# Substitutions in a nanobody directed at phosphocarrier protein HPr

A binder for this site on the phosphocarrier protein HPr, from Pseudomonadota, has to cover a largely helical patch of alanine, leucine and phenylalanine while accommodating the lysines and acidic residues around it. Burying nonpolar surface is generally favorable, but burying a charge without a partner is costly. All structures and binding outcomes described here are computational predictions, and none comes from an experiment.

Target sequence: MNKHKASVLMRHEVGLHARPSVKLTKLAKAFESKIDLGLSPDGPWVDAKSIVKVMATKAPKDSTIYFRAEGKDAKAALDALVMLVDGDFQDGP

Starting nanobody (VHH) sequence: QVQLQESGGGLVQPGGSLRLSCAASGFTQPGLSMSWVRQAPGEGREWVSTIIPDFYSTYYADSVKGRFTIARDNVKNTLYLLMDSLKSDDTAVYYCARRDIGNPGVDYWGQGTQVTVSS

Here is the predicted structure of the unmutated complex.
Amino acid sequence: MNKHKASVLMRHEVGLHARPSVKLTKLAKAFESKIDLGLSPDGPWVDAKSIVKVMATKAPKDSTIYFRAEGKDAKAALDALVMLVDGDFQDGP
Amino acid sequence: QVQLQESGGGLVQPGGSLRLSCAASGFTQPGLSMSWVRQAPGEGREWVSTIIPDFYSTYYADSVKGRFTIARDNVKNTLYLLMDSLKSDDTAVYYCARRDIGNPGVDYWGQGTQVTVSS
């Protein structure tokens, strides 16, 4: 079972502007699995590892971000991404 | 010429411990993530653990949580896997893998080190 889905509420005040999008795509790139991001449960989907495509979603505050991933580390990848968004894009001290 | 070199494998009894090392050399960019992946005889590769330094985060497969610890020494440019409470199911060749920022679609792999857990 290498396919996983997750969702998380966008609480970040400015949504997916440049800096949150850079953090999200950088984290997504750390994992081997293919990772997609969307604003509804059925898509449309964009490559979560592409800064251009992620920024283009223009996901606002209070929208729900949907992730799907496929690969051996997919569960870990989605857990990391959900924590990043839920933690207001904090990436450590 | 980039290179990853694993070491520290060996034969150990169930319940024993080992520390694997992965020395990295020749890389001109910071690593985005480093991982351990294992392959048992006649099986596919199984992801074990990943460390992501820029996010101060570590991740583990359910099969090894609580028993294995991934760690990194930035000064020595070396990745470790500390394995405790080893079981026969942990017998495998252990590979380290690295993803770089400048080439995110390509992993770099070492040649592997054998871990054998038998009574």
């Amino acid at each position: 079972m290498n396919k996983h889905k997750a969702s998380v509420l966008m609480r970040h005040e400015v949504g997916l502007h440049a800096r949150p999008s850079v953090k999200l795509t950088k984290l997504a790139k750390a994992f081997e699995s293919k990772i997609d991001l969307g604003l509804s449960p059925d898509g449309p989907w964009v490559d979560a590892k592409s800064i251009v495509k992620v920024m283009a979603t223009k996901a606002p505050k209070d929208s729900t971000i949907y992730f799907r991933a496929e690969g051996k580390d997919a569960k870990a990848a989605l857990d990391a991404l959900v924590m990043l968004v839920d933690g207001d894009f904090q990436d450590g001290p | 010429q980039v290179q990853l070199q694993e070491s520290g494998g060996g034969l150990v009894q169930p319940g024993g411990s080992l520390r694997l090392s992965c020395a990295a050399s020749g890389f001109t960019q910071p690593g985005l993530s480093m991982s351990w992946v294992r392959q048992a005889p006649g099986e596919g590769r199984e992801w074990v653990s990943t460390i992501i330094p820029d996010f101060y985060s570590t991740y583990y497969a359910d099969s090894v949580k609580g028993r294995f610890t991934i760690a990194r020494d930035n000064v020595k440019n070396t990745l470790y896997l500390l394995m405790d409470s080893l079981k026969s199911d942990d017998t495998a060749v252990y590979y380290c893998a690295r993803r770089d920022i400048g080439n995110p679609g390509v992993d770099y792999w070492g040649q592997g080190t054998q871990v054998t857990v038998s009574s």

Residues are numbered sequentially along each chain, not by an antibody scheme. Every substitution is in the nanobody, and each round is compared with the baseline, the best design up to that point.

Round 1. D54R is predicted to bind far more weakly than the starting design. In CDR2, D54 lies against target K26 and forms a salt bridge with it. Arginine would replace that attraction with repulsion, a likely cause of the loss, although the variant yields no reliable model of the complex.

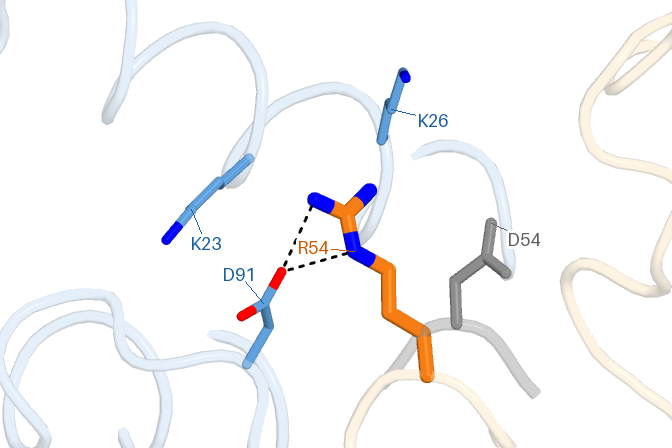
D54R is shown with target K23, K26 and D91, with the old side chain in gray, the new one in orange and target residues in blue. These views use one predicted model apiece and draw its polar contacts as dashes; some don't hold up in repeat predictions, and the text doesn't count them.

Round 2. L32S, S33I and R99K together are computed to be strongly unfavorable. In CDR1, L32 rests on target K26, K29 and A30, and S33 hydrogen-bonds to the A30 backbone. In CDR3, R99 hydrogen-bonds to the backbone of target K29. All three contacts could suffer, but the variant cannot be placed with confidence, and no single substitution can be blamed.

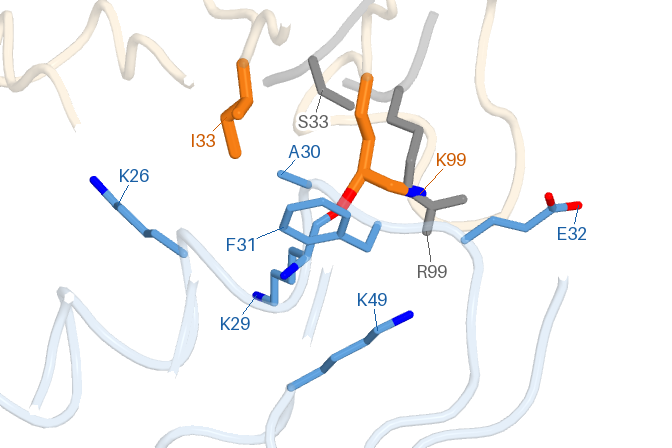
R99K and S33I are shown with target K26, K29, A30, F31, E32 and K49.

Round 3. L32Y is expected to reduce affinity sharply. The leucine fits against target A30 and the flanking K26 and K29, where a larger, rigid phenol ring may lack room. Without a dependable structure for the variant, this remains an inference.

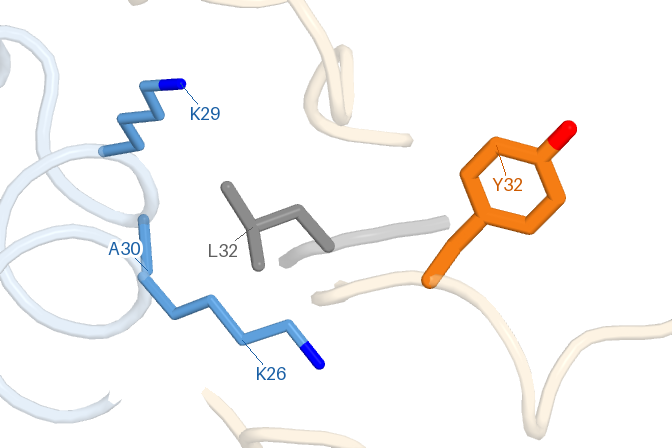
L32Y is shown with target K26, K29 and A30.

Round 4. Combining L32D, D54K and Y56F is predicted to weaken binding greatly. The set puts a charge in place of the packing leucine, reverses the charge facing target K26, and removes the hydroxyl from a CDR2 tyrosine that lies on target G92 and P93. The bound geometry is uncertain, and the three effects cannot be separated.

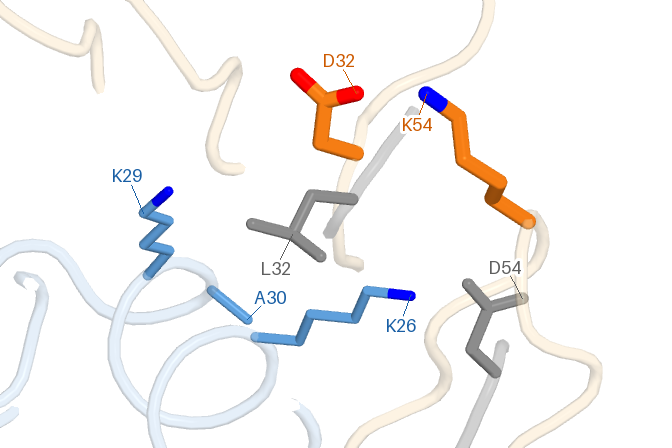
L32D and D54K are shown with target K26, K29 and A30.

Round 5. F55Y is computed to be highly unfavorable. The CDR2 phenylalanine contacts target K26, L27 and D91, whereas the tyrosine variant has no well-defined placement. Only a hydroxyl is added, which suggests that the space beside target L27 is too tight or too nonpolar for it.

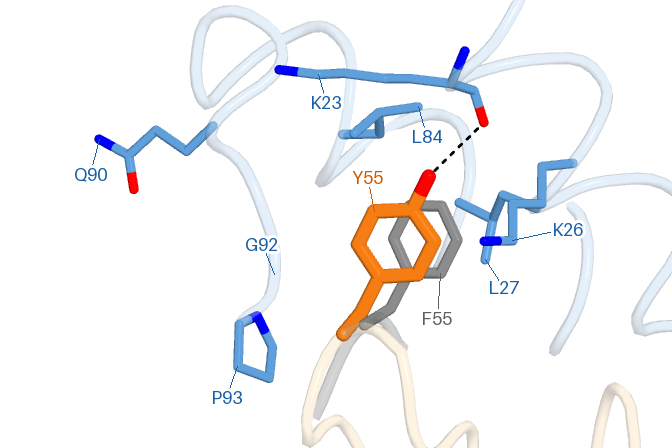
F55Y is shown among target residues including K26, L27 and L84.

Round 6. The variant carrying Y56D, Y59F and D107H is predicted to bind much more weakly. It loses the ring that covers target G92 and P93, as well as the hydroxyl of CDR2 residue Y59, which sits on target F31, A76 and A80. It also removes a CDR3 carboxylate near target E32. Any relief of repulsion there is apparently outweighed, but no trustworthy complex is available to show how.

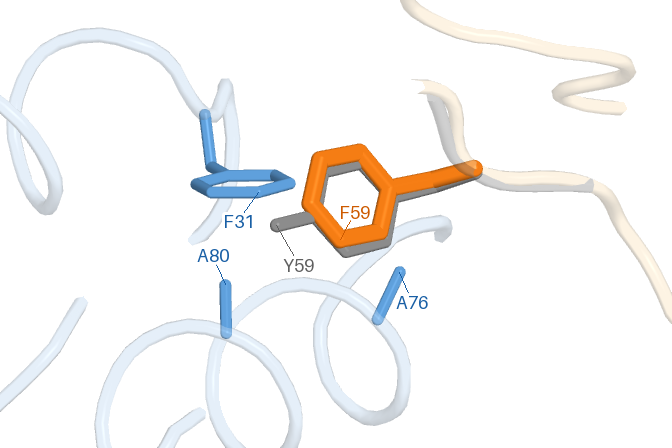
Y59F is overlaid on the baseline pose, with target F31, A76 and A80.

Round 7. D107T leaves predicted binding essentially unchanged, so the starting design remains the baseline. The aspartate sits near the like-charged target E32, while threonine only grazes that residue. Removing this repulsion seems insufficient by itself.

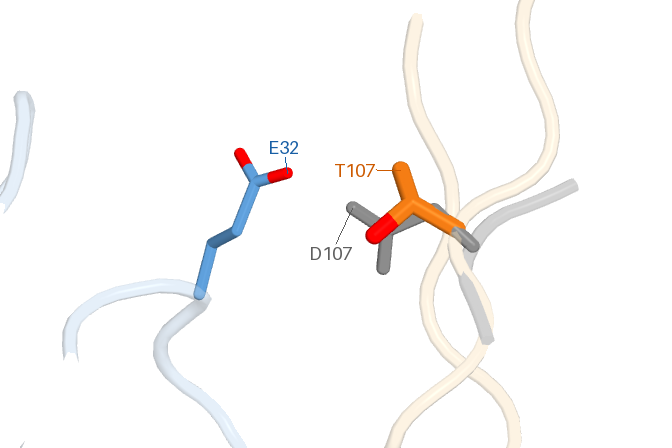
D107T is shown with target E32.

Round 8. Q29S, R99K and D107T together are predicted to strengthen binding, and all three enter the baseline. Nanobody position 29, in CDR1, makes no persistent target contact before or after. R99 touches target F31 and E32 and bonds to the K29 backbone, but lies near the positive charge of target K49. K99 gives up that hydrogen bond, contacts target A30 and forms a salt bridge with E32, to which T107 now hydrogen-bonds. This joint engagement of E32 plausibly explains the gain, although no single substitution can be credited.

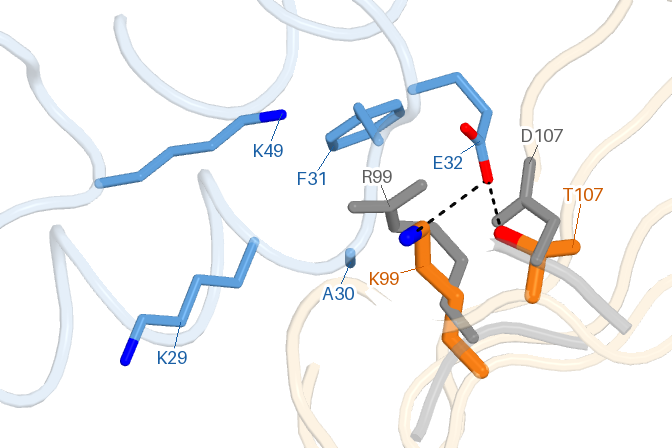
R99K and D107T are shown with target K29, A30, F31, E32 and K49.

Round 9. L32Y, S33I and Y56M are expected to reduce affinity greatly relative to the new baseline. Two bulkier side chains now face the helix around target A30, and methionine replaces a ring that in this baseline covers target D91, G92 and P93. No reliable arrangement emerges. Given round 3, L32Y could suffice for the loss, so the other two cannot be judged.

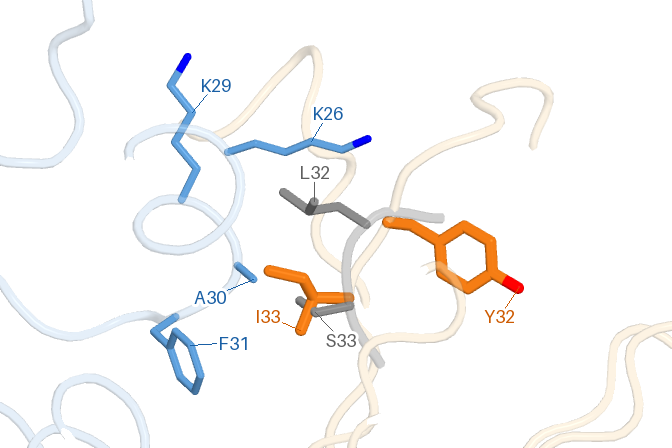
L32Y and S33I are overlaid on the baseline pose, with target K26, K29, A30 and F31.

Round 10. Y56G is predicted to weaken binding severely. Tyrosine lies against target D91, G92 and P93, while glycine keeps no lasting contact. The lost packing against the target's C-terminal residues is the likely cause, perhaps compounded by a more flexible CDR2.

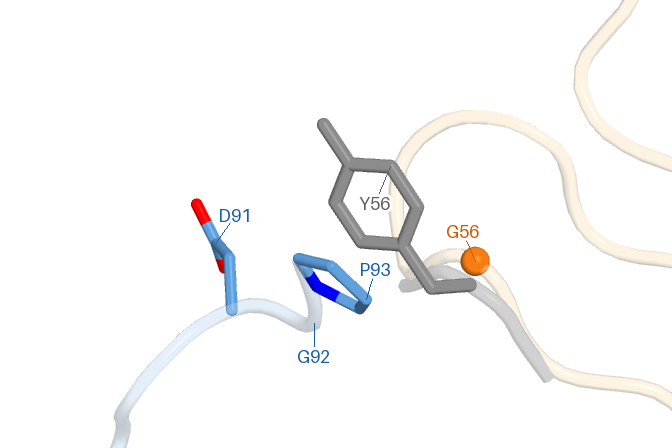
Y56G is shown with target D91, G92 and P93.

Round 11. I52P is computed to be very unfavorable. This CDR2 isoleucine makes nonpolar contact with target A30 and F31. Proline has less reach and lacks a backbone NH, so it may both reduce packing and distort the loop, though the variant's contacts are unresolved.

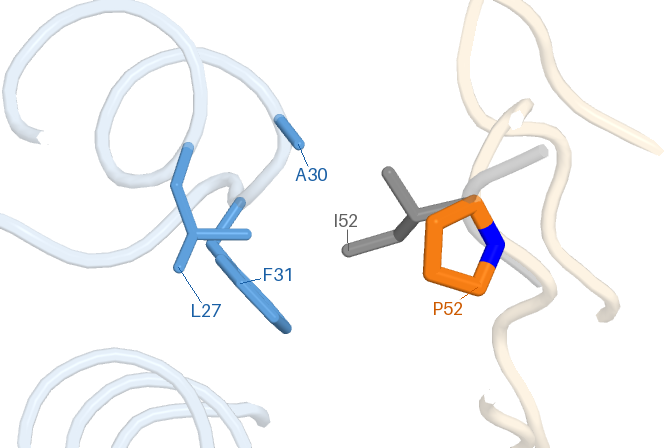
I52P is overlaid on the baseline pose, with target L27, A30 and F31.

Round 12. With D54W, the nanobody is predicted to bind far more weakly. Tryptophan still leans on target K26 but cannot form the salt bridge. Together with round 1, this suggests that position 54 needs a negative charge more than it needs contact area.

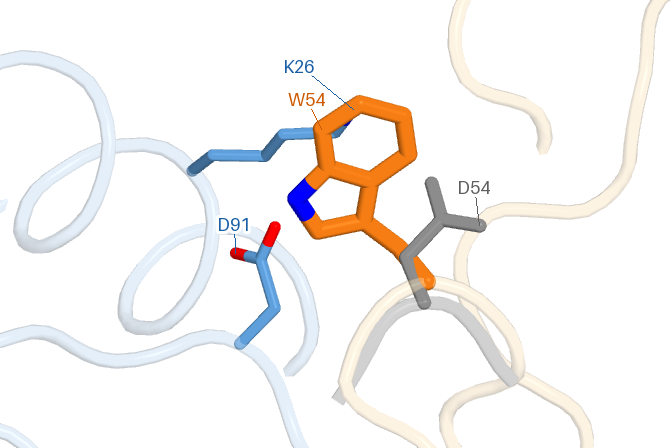
D54W is shown with target K26 and D91.

Round 13. A large reduction in affinity is expected for L32F, Y56F and Y59R combined. They bring an aromatic ring to the helix around target A30, remove a hydroxyl near the target's C-terminus, and direct a charge toward nonpolar target F31, A76 and A80. Each could contribute, and the modelled complex is too uncertain to distinguish them.

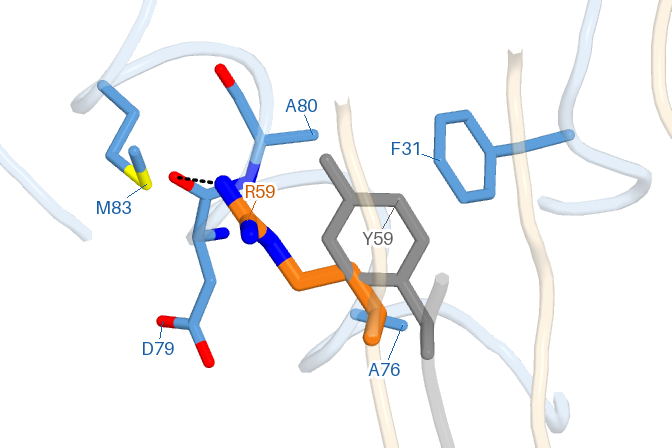
Y59R is shown with target F31, A76, D79, A80 and M83.

Round 14. G105D is expected to enhance affinity and is carried forward. Neither glycine nor aspartate at this CDR3 position makes sustained contact with the target, so direct contacts do not explain the gain. An effect on loop shape or a longer-range attraction to the target's lysines is possible.

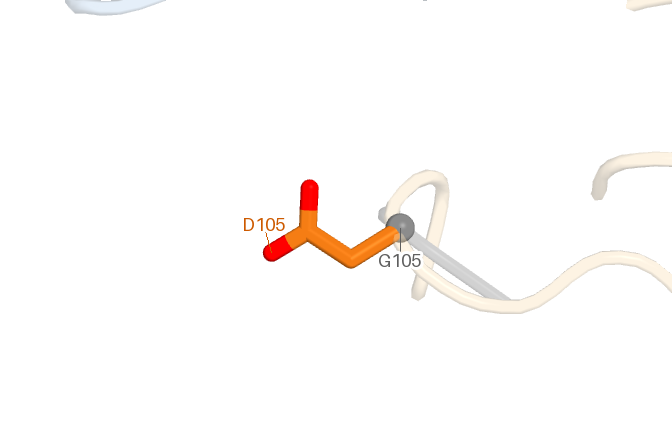
G105D is shown, with no target residue near enough to be drawn.

Round 15. D54E is computed to be about neutral, and the baseline keeps aspartate. Glutamate preserves both the packing and the salt bridge with target K26. The position appears to tolerate an extra methylene as long as the carboxylate remains.

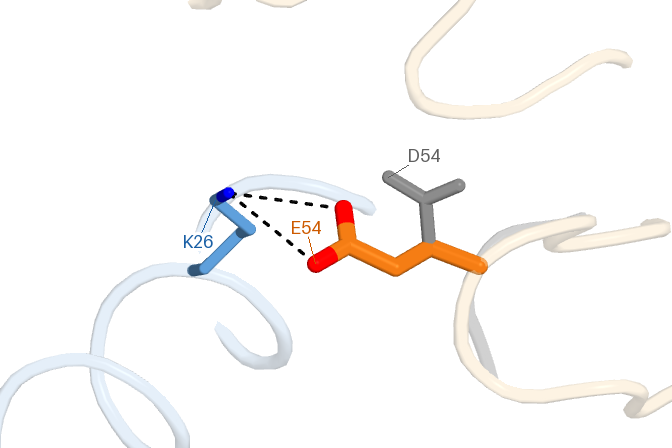
D54E is shown with target K26.

Round 16. The G31V variant is predicted to bind more tightly and becomes the baseline. This CDR1 position has no stable target contact with either residue, which leaves the result unexplained. Valine may restrict the backbone next to nanobody L32 and S33, but that is conjecture.

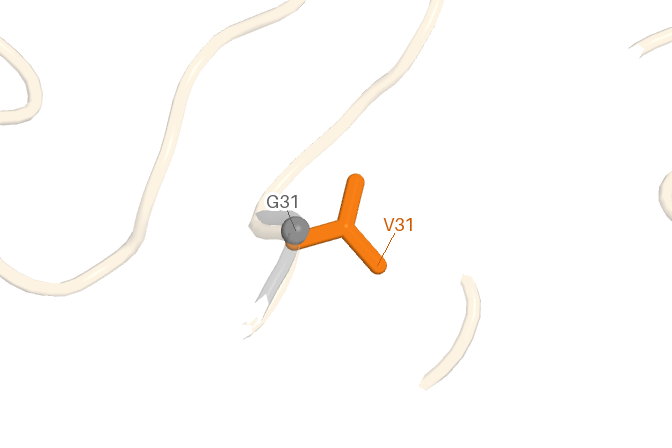
G31V is shown, with no target residue close enough to appear.

The best design overall carries Q29S, G31V, R99K, G105D and D107T. It is predicted to bind far more tightly than the start, and its interface is modelled with confidence.

Final nanobody sequence: QVQLQESGGGLVQPGGSLRLSCAASGFTSPVLSMSWVRQAPGEGREWVSTIIPDFYSTYYADSVKGRFTIARDNVKNTLYLLMDSLKSDDTAVYYCARKDIGNPDVTYWGQGTQVTVSS

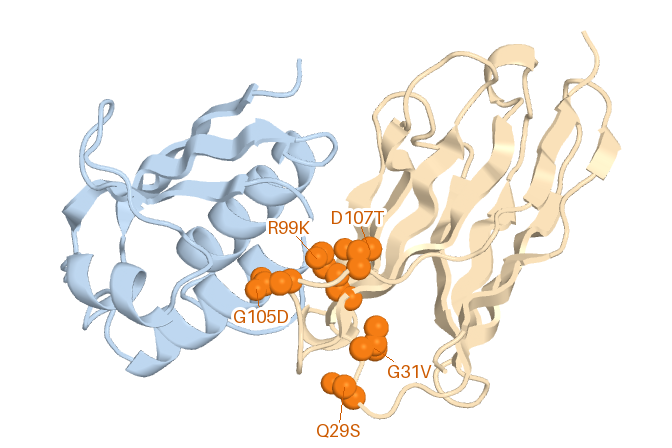
The whole final complex is shown with the target in pale blue, the nanobody in pale orange and the side chains that differ from the start as orange spheres.

The predictions favor a closely fitted nonpolar core. Nanobody L32 and I52 flank target A30, and the small S33 hydrogen-bonds to its backbone. Among the nanobody's aromatic residues, F55 meets target K26, L27 and L84, Y56 covers target G92 and P93, and Y59 covers target F31, A76 and A80. The evidence for keeping S33 and Y59 is less direct, since they change only in combinations. Framework W47 adds packing against target K72, D73 and A76, while CDR3 residues I101 and P104 meet target K26 and K29, respectively; none of these three is varied.

Around this core, the predictions favor complementary polar groups: aspartate or glutamate at nanobody position 54 for target K26, and K99 together with T107 for target E32. They also prefer valine at nanobody position 31 and aspartate at 105 to glycine, without direct contact. They disfavor losing the carboxylate at nanobody position 54, placing tyrosine at 32 or 55, introducing proline at 52, and removing the side chain at 56.